Tuning a minibinder against an Mrr-like domain

The target is a bacterial protein containing a restriction system Mrr-like N-terminal domain.

Target sequence: MSKFSDRGNIIRQQAKDLVLDFMRNNPACQPNSTGMKLAEIFRECGFDWGDYPKTTSSNQQYWVGAIVQELKSEGKVERVSESGPWRLL

Starting binder sequence: SPLSKKEKKRLKKIRAQLRDAFDDLLNIAVSENPSEKVKAKAMALGKRIVDLAKQLNSPEEFQDYIDDLINLLKNVMKVSKADAAKIVEELIKQ

A model of the two together, with the target as the first chain:
């Protein structure tokens, strides 16, 4: 595995850890709480890359989705409902 | 200046409503297998986004929001970008 691939894996893990750290420190994200919208979580973590009217939020869906789905697959976060906000498990 | 204080405040409110609607749509777009009920919610959000974007009275801004909507609806509806564009075109006509 290349030096860039190793660095990329570390950066991805750090991004996941930052999202979890934010959620652990946010009352809305606590287990059994109301949850918080994904876009809001990522804006608070500095992972949104632009403001409207620029078309950057559609590109963010892949970046944001990849992180949150990994955390979900690891059993660390959940959705409150099928289309609803996200919270810690 | 070309925009009054009242007009600037109106536009700021519309953009905040657009952000809120797109936040909801992003939540849907990350769903693995959205139900037909969830897809219907996405279509309603799409219509709301179109209607809000029209109120900006800015062709460039409107197109930016429409491009964003197409890219999100593509993933929610599990269709090609071309088919998502046709869906959004129909929403614009309504």
């Amino acid at each position: 595995m290349s030096k860039f691939s190793d660095r990329g894996n570390i950066i991805r893990q750090q991004a996941k850890d930052l999202v979890l750290d934010f959620m652990r420190n946010n009352p809305a994200c606590q287990p059994n709480s109301t949850g918080m919208k994904l876009a809001e979580i990522f804006r608070e973590c500095g992972f949104d890359w632009g403001d409207y009217p620029k078309t950057t939020s559609s590109n963010q869906q892949y970046w944001v989705g990849a992180i949150v789905q990994e955390l979900k697959s690891e059993g660390k976060v959940e959705r409150v409902s099928e289309s609803g906000p996200w919270r810690l498990l | 200046s070309p925009l009054s204080k009242k007009e600037k405040k109106r536009l700021k409110k519309i953009r905040a409503q657009l952000r809120d609607a797109f936040d909801d749509l992003l939540n849907i777009a990350v769903s693995e297998n959205p139900s037909e009920k969830v897809k219907a919610k996405a279509m309603a959000l799409g219509k709301r986004i179109v209607d809000l974007a029209k109120q900006l009275n800015s062709p460039e801004e409107f197109q930016d929001y429409i491009d964003d909507l197409i890219n999100l609806l593509k993933n929610v509806m599990k269709v090609s970008k071309a088919d998502a564009a046709k869906i959004v075109e129909e929403l614009i006509k309504q």

Every structure and outcome here is computed, not measured in an assay.

Does the double mutation N27D and N71D improve, impair or maintain binding?

Result: It improves predicted binding, and this mutant becomes the template, the best design so far and the base for further mutations. On binder helix 1, D27 keeps a hydrogen bond to the backbone of target L38, loses one to G84 and settles against K37, whose positive charge may suit it. On helix 3, D71 still touches target S58 but gives up a backbone hydrogen bond to Q61. Neither mutation can be credited alone.

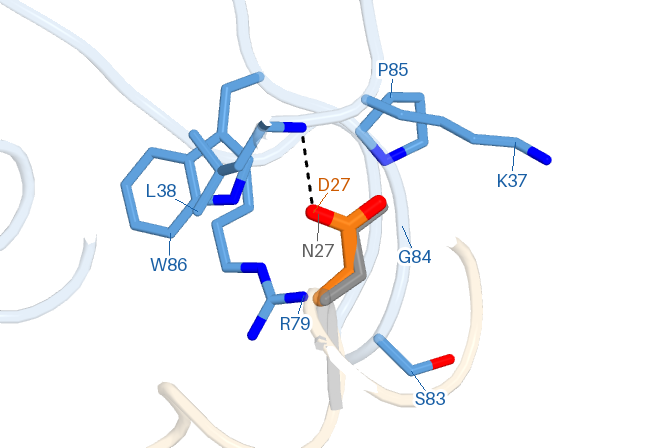
N27D near target K37, L38 and G84, with the old side chain gray, the new one orange and target residues blue. Throughout, dashed lines are the polar contacts of just the one model drawn; the text follows the consensus of the predictions, so the two can differ.

What happens to binding when the binder carries D20R?

Result: Binding is predicted to deteriorate sharply. D20, on helix 1, forms a salt bridge with target K37, whereas arginine finds no lasting partner. Reversing the charge beside a lysine probably turns attraction into repulsion.

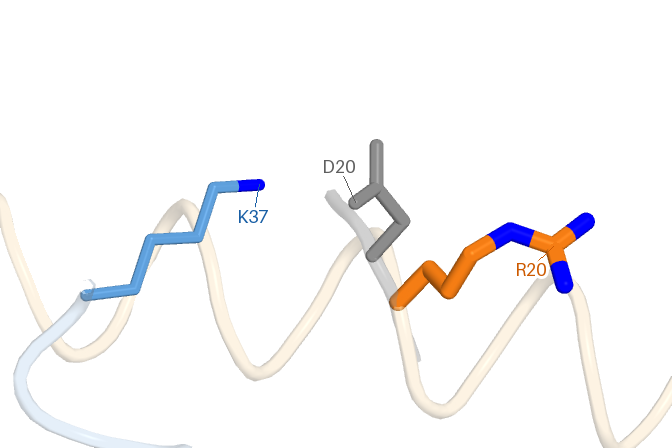
D20R beside target K37.

How would you characterise the effect of D64W?

Result: Favourable, as modelled binding improves, and W64 joins the template. This helix 3 position trades a salt bridge with target K54 for contact with Y52 and P53, while binder D68 gains a hydrogen bond to Y52. The tyrosine and proline rings plausibly offer a good surface for the broad face of tryptophan.

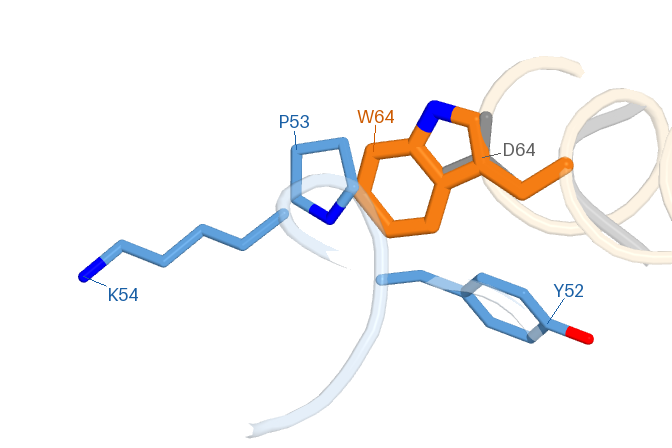
D64W with target Y52, P53 and K54.

What's the binding outcome of D27E?

Result: A predicted reduction. The longer side chain keeps the hydrogen bond to target L38 and leaves K37, gaining a salt bridge with R79 and a hydrogen bond to W86. Those additions look attractive, so the contacts alone do not explain the decline.

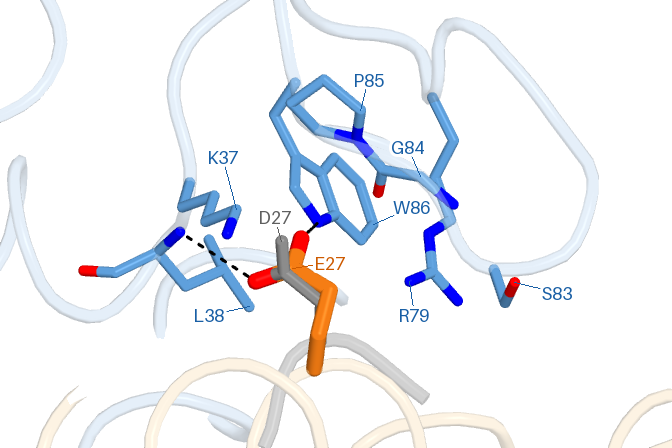
D27E among target K37, L38, R79 and W86.

Does K41Q strengthen binding, weaken it or leave it alone?

Result: It is expected to leave binding much the same, so the template keeps K41. On helix 2, lysine and glutamine both hydrogen bond to target S83, suggesting that the positive charge is dispensable.

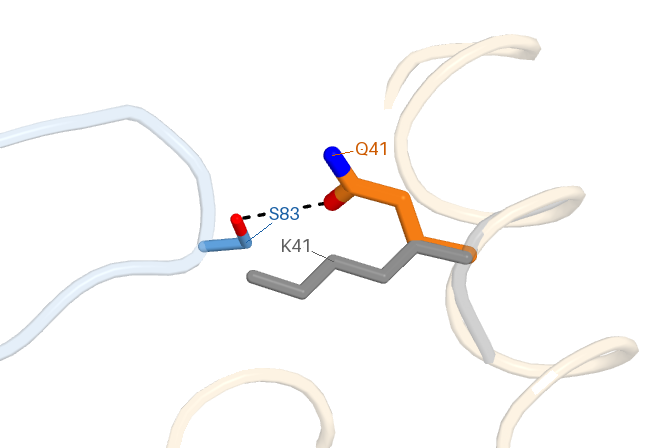
K41Q beside target S83.

What becomes of binding with D23G?

Result: Computed binding falls steeply. On helix 1, D23 rests against target A39 and forms a salt bridge with R43, while glycine, having no side chain, hardly reaches either. Binder D68 also loses its hold on target Y52. The missing bridge is a likely cause, and glycine may loosen the helix too.

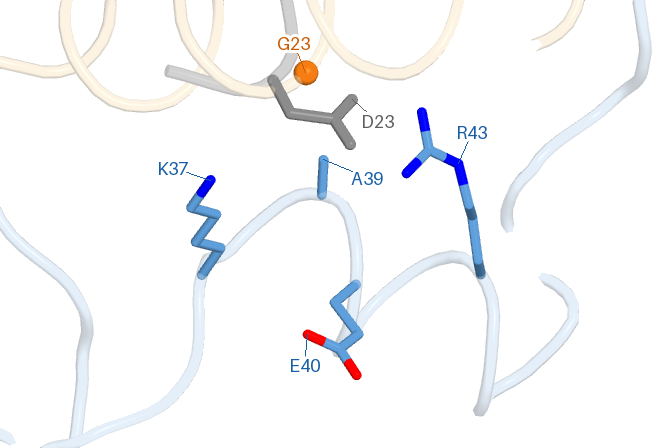
D23G near target A39, E40 and R43.

What effect does P34N have on binding?

Result: Neutral, with predicted binding about level, so P34 stays. This loop proline only grazes target E82, and asparagine makes no persistent contact. The position seems to contribute little to the interface.

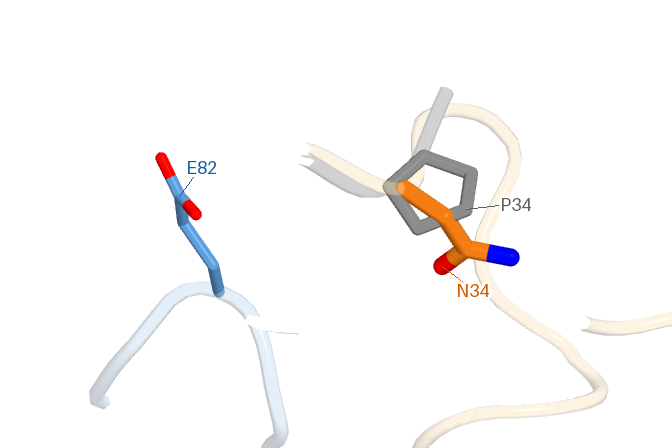
P34N near target E82.

Where does D23E leave binding?

Result: Lower, by prediction. Glutamate preserves both the contact with target A39 and the salt bridge with R43, although binder R19 no longer lies against R43. Charge alone is apparently not enough, and the shorter aspartate may simply fit better.

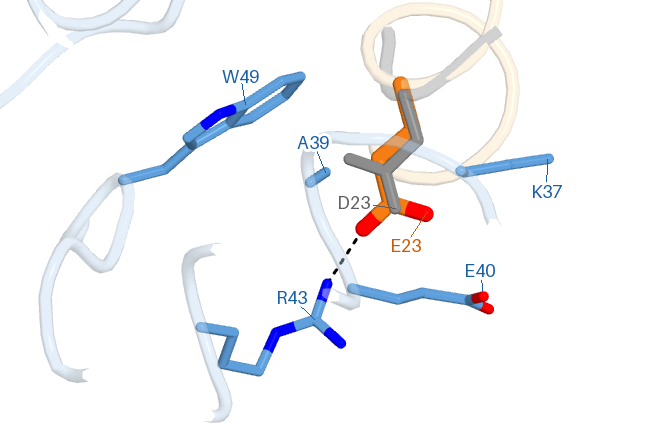
D23E with target A39, E40 and R43.

Do D27A and N33H together improve, impair or maintain binding?

Result: They are predicted to impair it severely. In the template, D27 touches target K37 and hydrogen bonds to the L38 backbone, while binder loop residue N33 only brushes target E82. The mutant cannot be placed reliably on the target, so its contacts are unknown. Losing D27 is the more obvious suspect, but the pair does not isolate it.

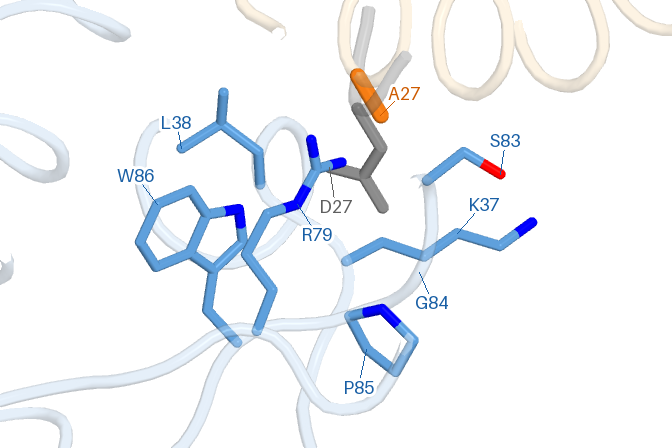
D27A near target K37, L38 and G84.

What happens when the binder carries S31N?

Result: Binding is predicted to improve, and N31 enters the template. Serine in this loop scarcely reaches target R79. Asparagine lies against R79 and hydrogen bonds to the backbone of target E82, probably because its amide extends farther than the serine hydroxyl.

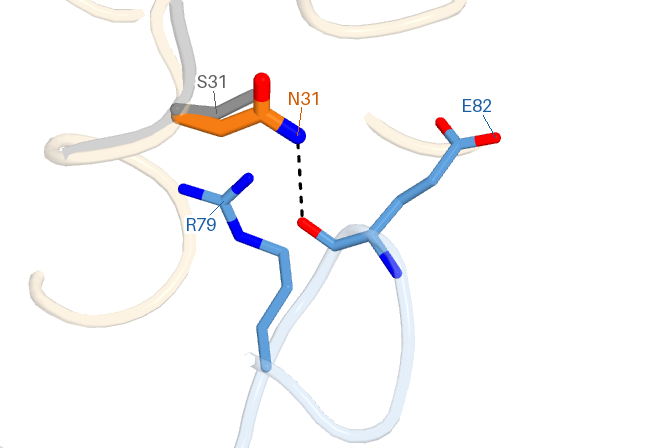
S31N with target R79 and E82.

How would you describe the effect of N75Y?

Result: Unfavourable, as modelled binding suffers. On helix 3, N75 hydrogen bonds to both Q61 and Y62 of the target. Tyrosine bonds to Y62 and leans on it but loses Q61, suggesting that a compact amide is better placed to serve both partners.

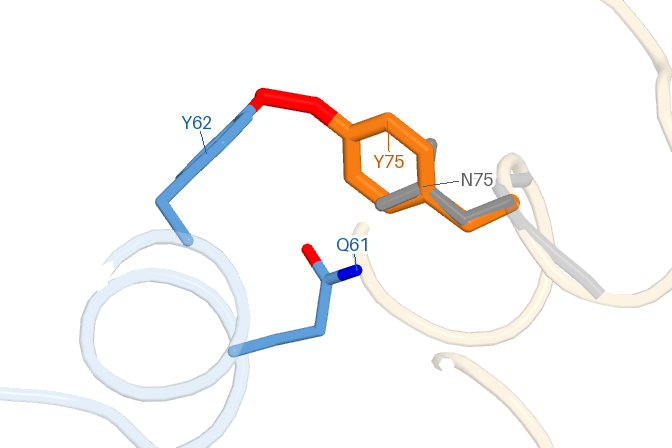
N75Y beside target Q61 and Y62.

What's the outcome of combining V38M and W64L?

Result: A large reduction in predicted binding. On helix 2, methionine keeps valine's contact with target E82 and adds S83. At binder position 64, leucine retains target P53 but loses Y52. That loss would fit the earlier gain from tryptophan, though either mutation could be responsible.

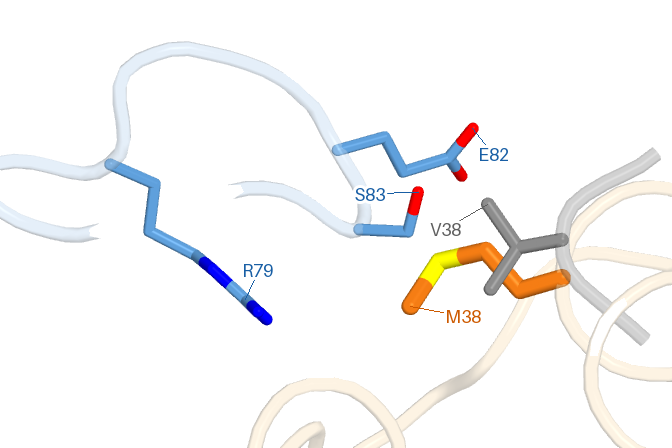
V38M near target E82 and S83.

Does V38D help binding, hurt it or make no difference?

Result: It is expected to hurt badly. Where valine rests against target E82, aspartate puts one negative charge beside another. It gains a hydrogen bond to target S83, but binder K41 loses its own bond to that serine. Repulsion is a likely explanation.

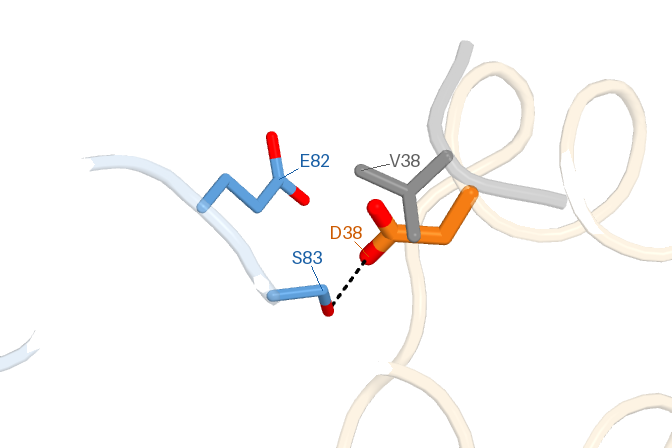
V38D beside target E82 and S83.

What happens to binding with both A29H and V30W?

Result: Computed binding deteriorates greatly. On helix 1, H29 gains a hydrogen bond to target Q61, which alanine only skims. V30 nestles against target L38, G65 and W86, and its backbone hydrogen bonds to Q69. Tryptophan instead lies on target V64, G65 and Q69, giving up L38, W86 and that bond. It may be too bulky for valine's niche, but its effect cannot be separated from the histidine's.

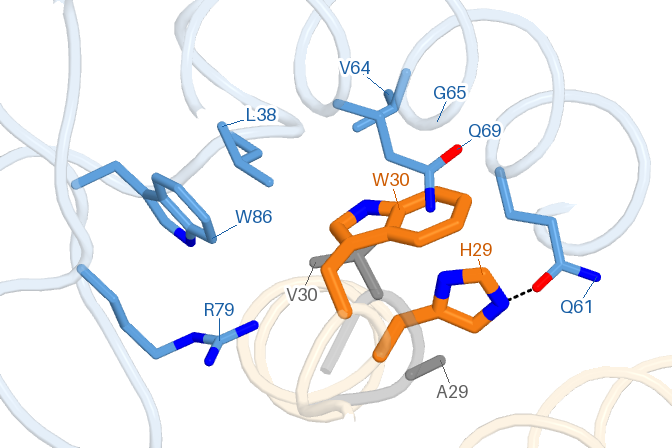
A29H and V30W among target L38, Q61, G65, Q69 and W86.

How would you characterise the effect of L72Y?

Result: Neutral, as predicted binding is essentially unaltered, and the template keeps L72. Both residues sit against target S57, S58 and Q61 from helix 3, and tyrosine adds hydrogen bonding to S57. There seems to be room for a ring, but the new bonds may only repay the cost of taking its hydroxyl out of water.

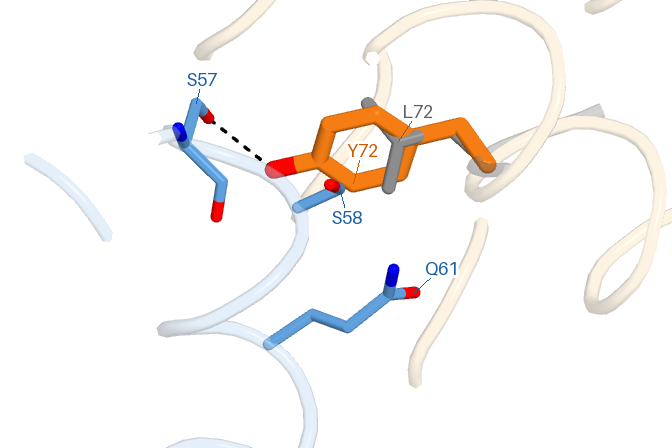
L72Y with target S57, S58 and Q61.

What's the binding outcome of N31D with D71N?

Result: A predicted reduction. D31 gains a salt bridge with target R79 but loses the hydrogen bond to the E82 backbone. Back at asparagine, binder position 71 makes only faint contact with target S58. Either loss could outweigh the new bridge.

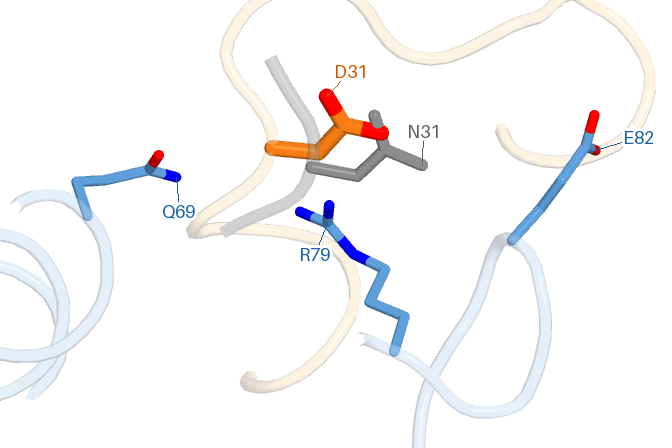
N31D near target R79 and E82.

Does D23W improve, impair or maintain binding?

Result: It is predicted to impair binding heavily. No dependable bound arrangement emerges, so there are no new contacts to read. Tryptophan cannot replace aspartate's salt bridge with target R43 and may crowd A39. Together with the glycine and glutamate mutants, this suggests that both charge and size matter here.

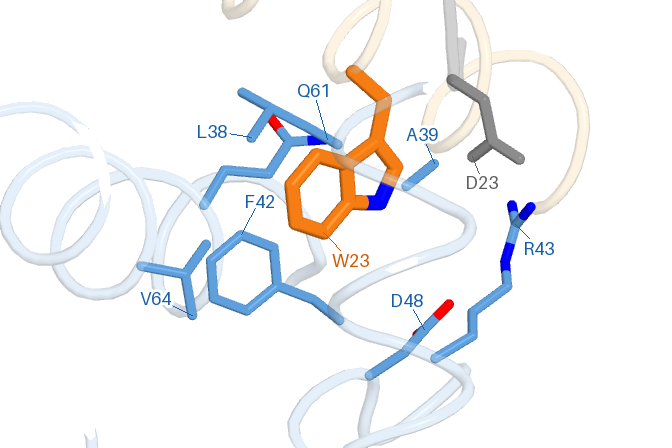
D23W near target A39, F42 and R43.

The best design overall carries N27D, S31N, D64W and N71D, and its predicted binding is far better than that of the starting binder, with a confidently modelled interface.

Final binder sequence: SPLSKKEKKRLKKIRAQLRDAFDDLLDIAVNENPSEKVKAKAMALGKRIVDLAKQLNSPEEFQWYIDDLIDLLKNVMKVSKADAAKIVEELIKQ

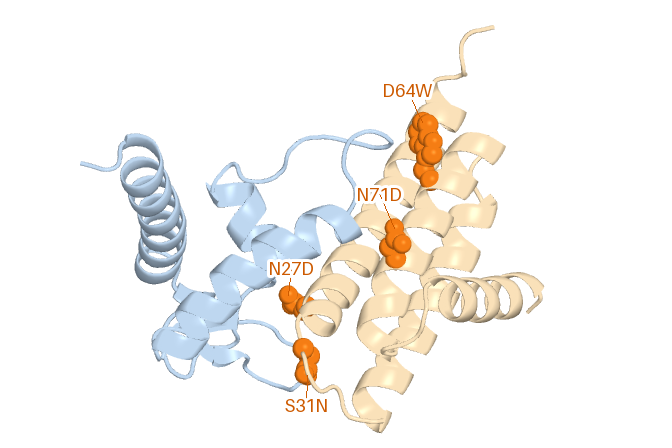
The final complex, with the target pale blue, the binder pale orange and the side chains that differ from the start as orange spheres.

So what does this target want from a binder? Along helix 1, the predictions favour short acidic side chains facing its positive charges: D23 for target R43, and D27 beside target K37 and the L38 backbone. Even glutamate does worse at either position. They also favour keeping aspartate over arginine at binder position 20. Compact V30 appears to suit target L38, G65 and W86, although that evidence comes from a double mutant.

In the binder's loop and helix 2, the predictions favour an amide at 31 to reach the backbone of target E82, and valine at 38 beside that same glutamate. On helix 3, they favour a large aromatic at 64 against target Y52 and P53, and a small amide at 75 linking target Q61 and Y62. Binder D68, never mutated, hydrogen bonds to target Y52, S57 and S58, while binder D71 touches S58 but is never tested alone. Binder positions 34, 41 and 72 tolerate the substitutions tried.

The predictions argue against placing like charges beside target K37 or E82, resizing binder D23, and assuming that an extra hydrogen bond or salt bridge must help.